# Nanobody variants against an Aphanomyces astaci Myb/SANT-like domain-containing protein

Target sequence, possibly a single domain of the protein: MVLDAATPKAKAGKRKEKKASSETKRSVRWCDESVATLFRLRYDSHLAKRFESKNNAEKKTAYVMLAAELSVAMESDYSVAQVQDKVRKFDFVV

Starting nanobody sequence: EVQVVESGGGLVQPGGSLRLSCAASGFSSSSSILIIGWYRQAPGNQHERVAIIILNGYAIYPDSVKGRFTISRDNAKNTGYLQMNSLKSEDTAVYYCATLIRDSRGDDYLYWGQGTQVTVSS

Backbone model:
Amino acid sequence: MVLDAATPKAKAGKRKEKKASSETKRSVRWCDESVATLFRLRYDSHLAKRFESKNNAEKKTAYVMLAAELSVAMESDYSVAQVQDKVRKFDFVV
Amino acid sequence: EVQVVESGGGLVQPGGSLRLSCAASGFSSSSSILIIGWYRQAPGNQHERVAIIILNGYAIYPDSVKGRFTISRDNAKNTGYLQMNSLKSEDTAVYYCATLIRDSRGDDYLYWGQGTQVTVSS
């Protein structure tokens, strides 16, 4: 785990955001299980049809949902950017 | 250097069968093949995912081939297979194998073969 210096913006009320920091830093590493889970969710779950949409907003929503469901399944915080990067390799046109 | 080589393509009549092979080589024994996938492209079309198999054996197919195609892998031989049954003219395409390989450092790389032609015509 990498700790960073990302200083969050202040907001009223909760302490969930403040903290920390660094590595941005907080990117969770891919392992065999998380890659396998990612591709199962992308291609063989209720999300799969959302990725067939020609609507860019629906595709963006699909990536947000994919990152969220992967994060729950792995109990780790995978970002939308990490997920897009990994999936794009396999959506590559030859 | 890592190489991915497809084989098994050819000419077949509608209703026939073919078995494609995808042999991966040129990586250390500490590397692992995480995913093997088959993709196809007909002239003038975007390529289409045909099958993927994850390292735990879970296979995934689009509706267009489900029930007709079966992907499998032999990890001891670093080889994937695509059994294609009940072939139709719309299955005519160049078929490409892709492998996602984790190297000994834990980095993942995608490798593509050069393709094998499958032609289904009466």
């Amino acid at each position: 785990m990498v700790l960073d210096a990302a200083t969050p913006k202040a907001k009223a009320g909760k302490r969930k955001e403040k903290k920390a920091s660094s590595e941005t830093k907080r990117s969770v590493r891919w392992c065999d299980e998380s890659v396998a889970t990612l591709f199962r969710l992308r291609y063989d779950s209720h999300l799969a049809k959302r990725f067939e949409s020609k609507n860019n907003a629906e595709k963006k929503t699909a990536y947000v949902m994919l990152a969220a469901e992967l994060s729950v399944a792995m109990e780790s915080d995978y970002s939308v950017a990490q997920v897009q990067d990994k999936v794009r390799k396999f959506d590559f046109v030859v | 250097e890592v190489q991915v080589v497809e084989s098994g393509g050819g000419l077949v009549q509608p209703g026939g069968s073919l078995r494609l092979s995808c042999a991966a080589s040129g990586f250390s024994s500490s590397s692992s093949i995480l995913i093997i996938g088959w993709y196809r492209q007909a002239p003038g079309n975007q390529h289409e995912r045909v099958a993927i198999i994850i390292l735990n054996g879970y296979a995934i197919y689009p509706d267009s081939v489900k029930g007709r195609f079966t992907i499998s892998r032999d990890n001891a031989k670093n080889t994937g297979y695509l059994q294609m049954n009940s072939l139709k003219s719309e299955d005519t395409a160049v078929y490409y194998c892709a492998t996602l390989i984790r190297d000994s450092r834990g980095d993942d790389y995608l490798y593509w073969g050069q393709g094998t032609q499958v032609t289904v015509s009466s």

The site was largely helical. It included the target's hydrophobic V35, A36, F39, Y43 and F90, along with the charged D32, R40, D44 and K86. The binder met it with all three complementarity-determining regions (CDRs) and several framework residues. Numbering is sequential along each chain and follows no antibody scheme.

All structures and binding effects described here were computed, not measured. Each mutant was made from the baseline, the best design at that point, and compared with it.

## CDR2 along the target's helical face

For the L55E mutant, predicted affinity fell relative to the baseline. Binder L55 had rested against target D32, and the mutant could not be placed reliably on the target. Repulsion between the two carboxylates was a possible cause.

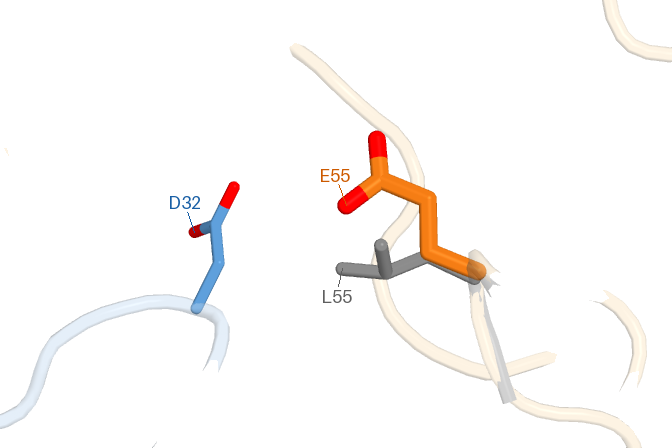
L55E beside target D32, with the mutant laid onto the baseline pose, the old side chain in gray, the new one in orange and the target in blue. The close-ups each come from a single predicted structure, whose polar contacts are dashed; the text goes by what most predictions agree on, which may be fewer bonds.

The modelled interface after I54P was less stable. Binder I54 had touched target A36, but no trustworthy pose emerged with proline. Proline restricts the backbone and lacks an amide hydrogen, so it may have distorted CDR2.

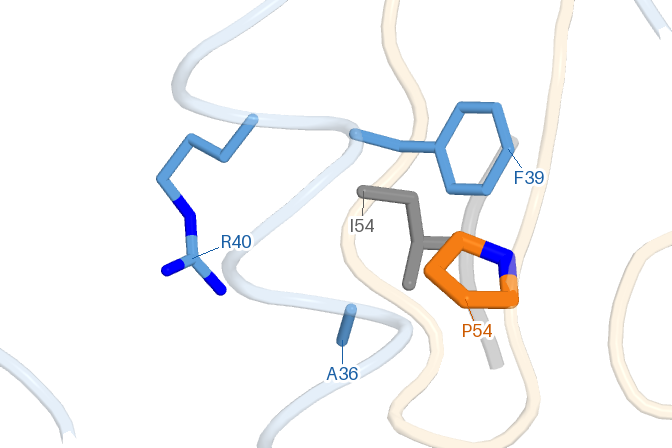
I54P with target A36, F39 and R40.

The I52Y form was predicted to grip the target less tightly. Binder I52 had sat against target Y43 and F90. The mutant's placement was uncertain, though a tyrosine ring may have been too bulky for that space. The starting design remained the baseline.

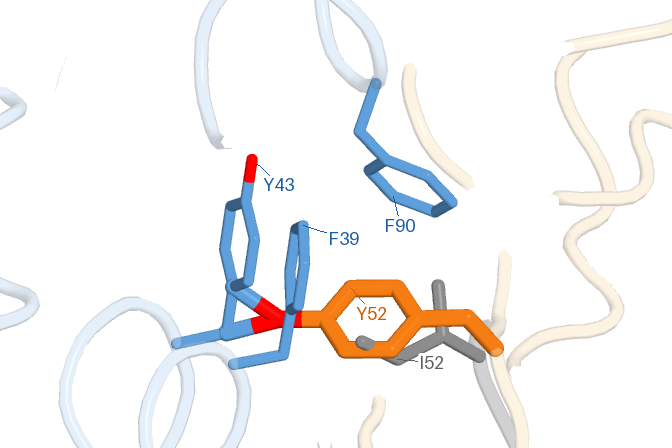
I52Y with target F39, Y43 and F90.

## The loops facing target D32, A36 and F90

S32Y improved predicted binding greatly. The serine in CDR1 had made no consistent contact, whereas tyrosine lay against target D32 and hydrogen-bonded to it, presumably because its hydroxyl reached further. The pose shifted: binder L34 met target D32 and binder L100 met target F90, while binder I52 left F90 and binder L55 left D32. This mutant became the baseline.

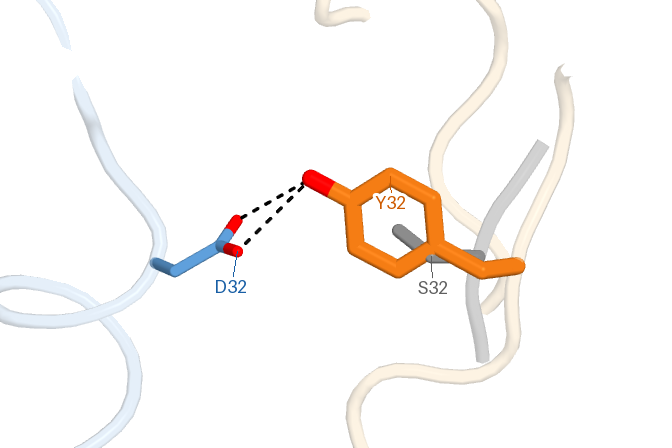
S32Y with target D32.

With L100F, the binder's computed hold was about unchanged. The leucine in CDR3 had touched target F90. Phenylalanine also reached target F39 and K86, and binder I52 regained target F90. The added contacts brought no evident benefit, and leucine stayed.

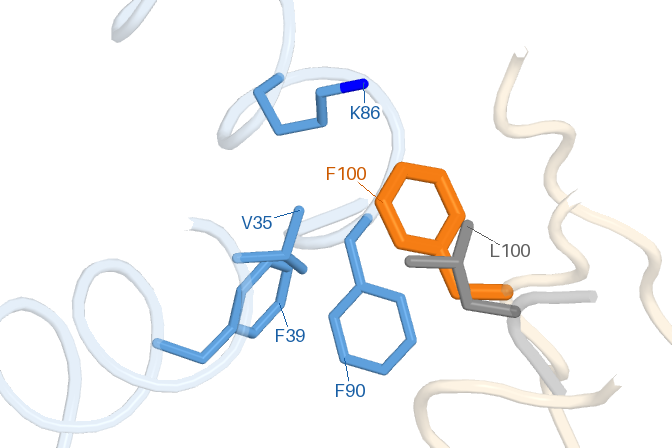
L100F with target V35, F39, K86 and F90.

Following I54T, the target was expected to be bound better than by the baseline. Threonine kept the contact with target A36, and a shift in pose returned binder L55 to target D32. Threonine is beta-branched like isoleucine but smaller and more polar, which may have let CDR2 settle more comfortably. The baseline became S32Y/I54T.

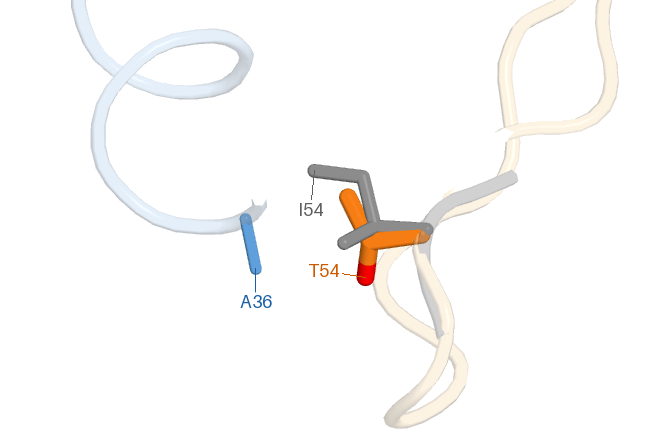
I54T with target A36, the earlier binder laid onto the new pose.

For the Y32G mutant, predicted affinity fell steeply. Glycine lost both the hydrogen bond and the packing with target D32, and binder L34 came away from target V35. Like serine, it seemed to lack the necessary reach, and tyrosine was retained.

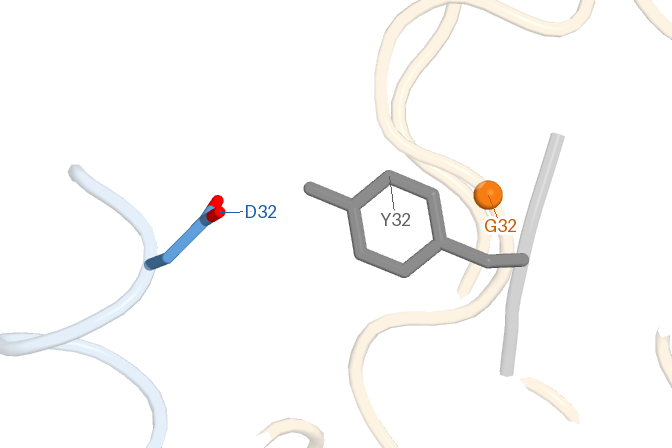
Y32G with target D32.

The modelled interface after L110P was more stable. The leucine in CDR3 had contacted target K89 and F90, while proline touched only K89. However, binder I52 and A98 now met target F90, and binder D108 gained a backbone hydrogen bond with target K89, although I52 lost target F39. Proline may have helped by shaping the loop for its neighbours. The baseline became S32Y/I54T/L110P.

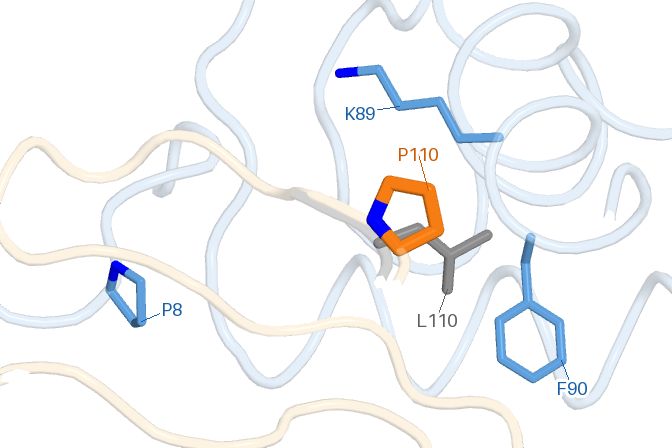
L110P with target P8, K89 and F90.

The I35G form was predicted to grip the target far less tightly. Binder I35 in CDR1 had spanned target V35, F39 and F90, but glycine only grazed F90. As the pose moved, binder Y39 lost its packing with target F90 and binder Y58 with target D44, while binder W112 picked up target F92. Removing the side chain probably hollowed out the hydrophobic centre of the interface, and the change was dropped.

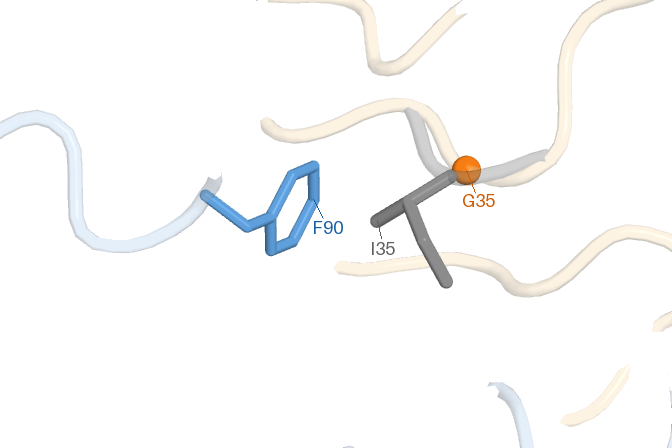
I35G with target F90, the earlier binder laid onto the new pose.

L100M left predicted binding about level. In this baseline, binder L100 touched target F39 and F90, and methionine kept F90 while trading F39 for target K86. Together with L100F, this suggested that the position accepted a range of sizeable hydrophobic side chains. Leucine again stayed.

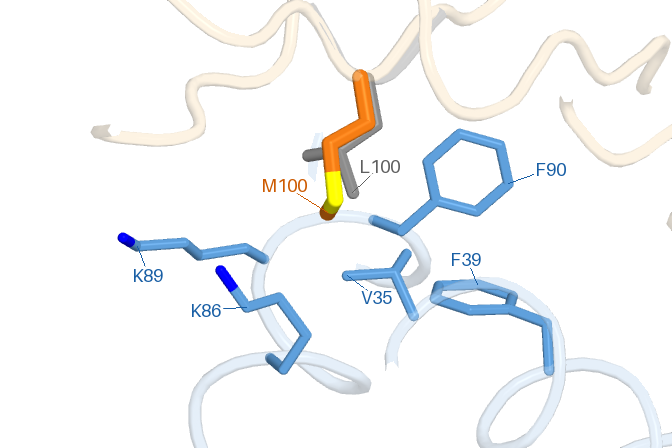
L100M with target V35, F39, K86, K89 and F90.

## CDR2 and the target stretch from A36 to D44

With T54N, the binder's computed hold loosened sharply. Threonine had contacted target A36, whereas asparagine met target F39, as did binder I52, Y58 and I60 in a shifted pose. Binder L34, I35 and Y39 lost target D32, V35 and F90, respectively. Asparagine lacks threonine's beta branch and may have seated CDR2 differently, at the expense of contacts elsewhere. Threonine was kept.

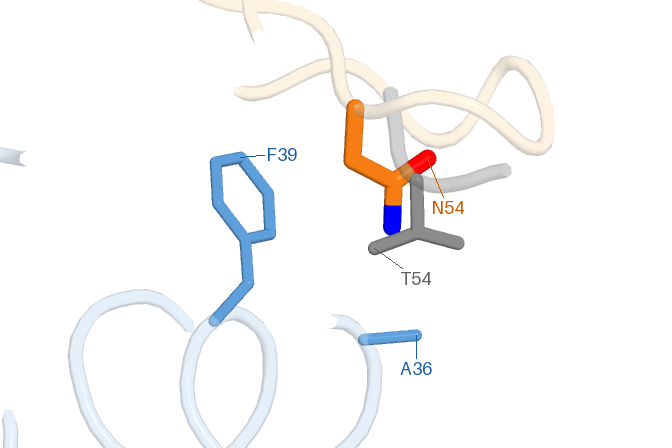
T54N with target A36 and F39.

Following Y58H, the target was expected to be bound worse than by the baseline. Binder Y58 had lain against target R40 and D44 and hydrogen-bonded to D44. Histidine preserved that bond and the R40 contact but no longer packed against D44, while binder W112 gained target F92. The smaller ring probably covered this patch less well, and it was not adopted.

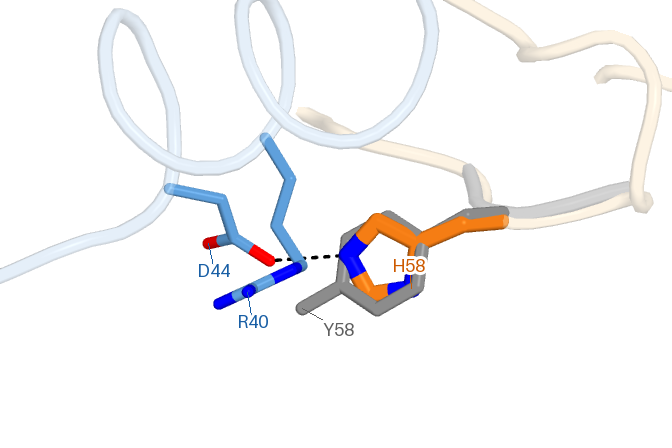
Y58H with target R40 and D44.

For the I52V mutant, predicted affinity dropped far below the baseline. Valine, one carbon shorter, kept target Y43 but lost target F90. Since the larger tyrosine had also fared poorly, the position appeared to need a close fit in size and shape. Isoleucine remained.

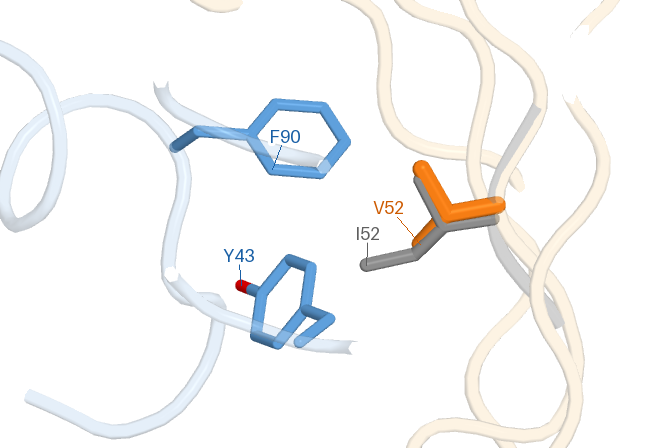
I52V with target Y43 and F90.

## Around target K86, F90 and R40

The modelled interface after D108E was less stable. Binder D108 in CDR3 had formed a salt bridge with target K86 and a backbone hydrogen bond with target K89. Glutamate kept the bridge and packed against K86, but the K89 bond disappeared. With the charge unchanged, the extra length was the likely problem, and aspartate stayed.

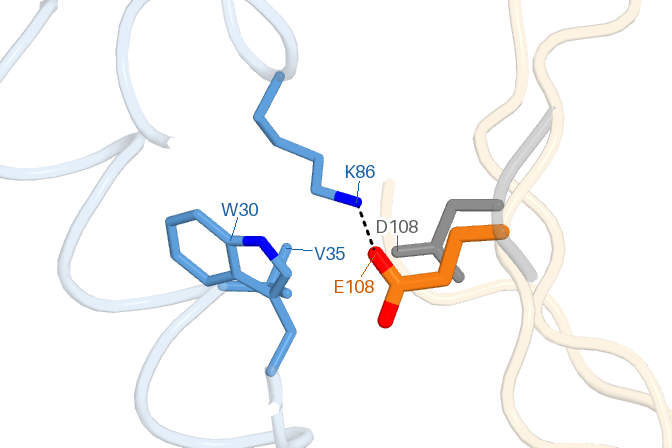
D108E with target W30, V35 and K86.

The Y58R form was predicted to grip the target much less tightly. Arginine made a salt bridge with target D44 in place of tyrosine's packing and hydrogen bond, and binder W112 gained target F92. It also lay against target R40, bringing two positive charges together. That repulsion and the loss of the ring plausibly outweighed the bridge, so tyrosine was retained.

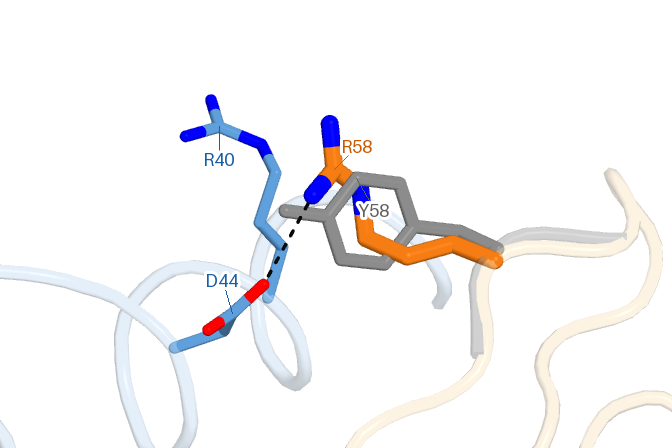
Y58R with target R40 and D44.

After T99V, predicted binding held about steady. Both side chains at this CDR3 position only brushed target F90, so exchanging a hydroxyl for a methyl probably mattered little to the interface. The baseline did not change.

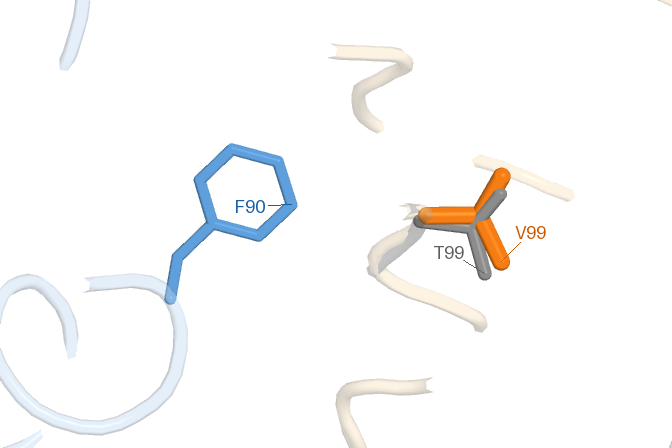
T99V with target F90.

With T54E, the binder's computed hold loosened. Glutamate kept the contact with target A36 and added packing and a salt bridge with target R40, but binder Y58 stopped packing against target D44. The longer side chain may have disturbed that tyrosine, and the change was not carried forward.

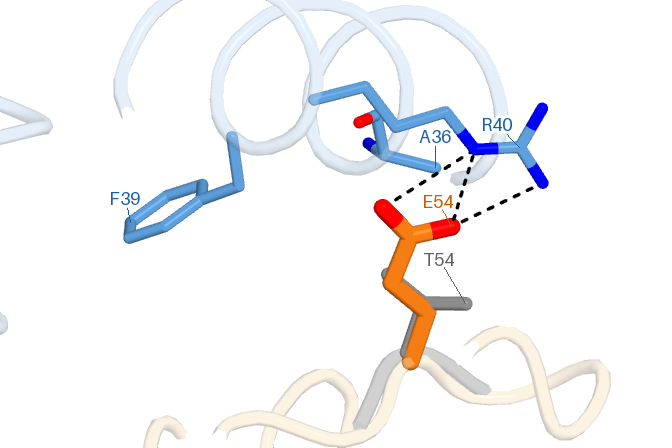
T54E with target A36, F39 and R40, the earlier binder laid onto the new pose.

## The whole interface

The best design was S32Y/I54T/L110P. Its interface was modelled with confidence, and it was predicted to bind far better than the starting nanobody.

Its sequence: EVQVVESGGGLVQPGGSLRLSCAASGFSSSSYILIIGWYRQAPGNQHERVAIITLNGYAIYPDSVKGRFTISRDNAKNTGYLQMNSLKSEDTAVYYCATLIRDSRGDDYPYWGQGTQVTVSS

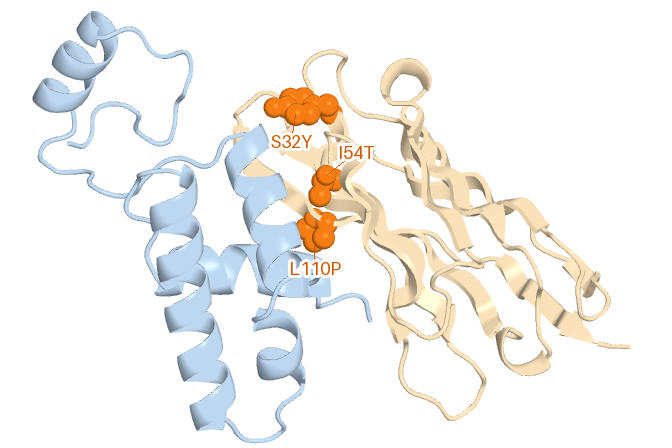
The whole S32Y/I54T/L110P complex, with the target in pale blue, the binder in pale orange and the side chains that differ from the start as orange spheres.

The predictions favored a closely fitted hydrophobic centre, with binder I35 against target V35, F39 and F90, and binder I52 against target Y43 and F90. Around it they favored tyrosines that both packed and hydrogen-bonded: binder Y32 with target D32, and binder Y58 with target D44. Small, beta-branched threonine did best at binder position 54, opposite target A36. In CDR3, the preferred residues were aspartate at 108, engaging target K86 and K89, and proline at 110. Binder position 100 tolerated leucine, phenylalanine or methionine, and position 99 tolerated threonine or valine.

The binder changes that the predictions disfavored were removing the side chain at 32 or 35, shrinking or enlarging 52, lengthening 108, using histidine at 58, and placing proline, asparagine or glutamate at 54. They also disfavored like charges near target D32 or R40. A new salt bridge was not enough to improve predicted binding when it came at the cost of existing packing.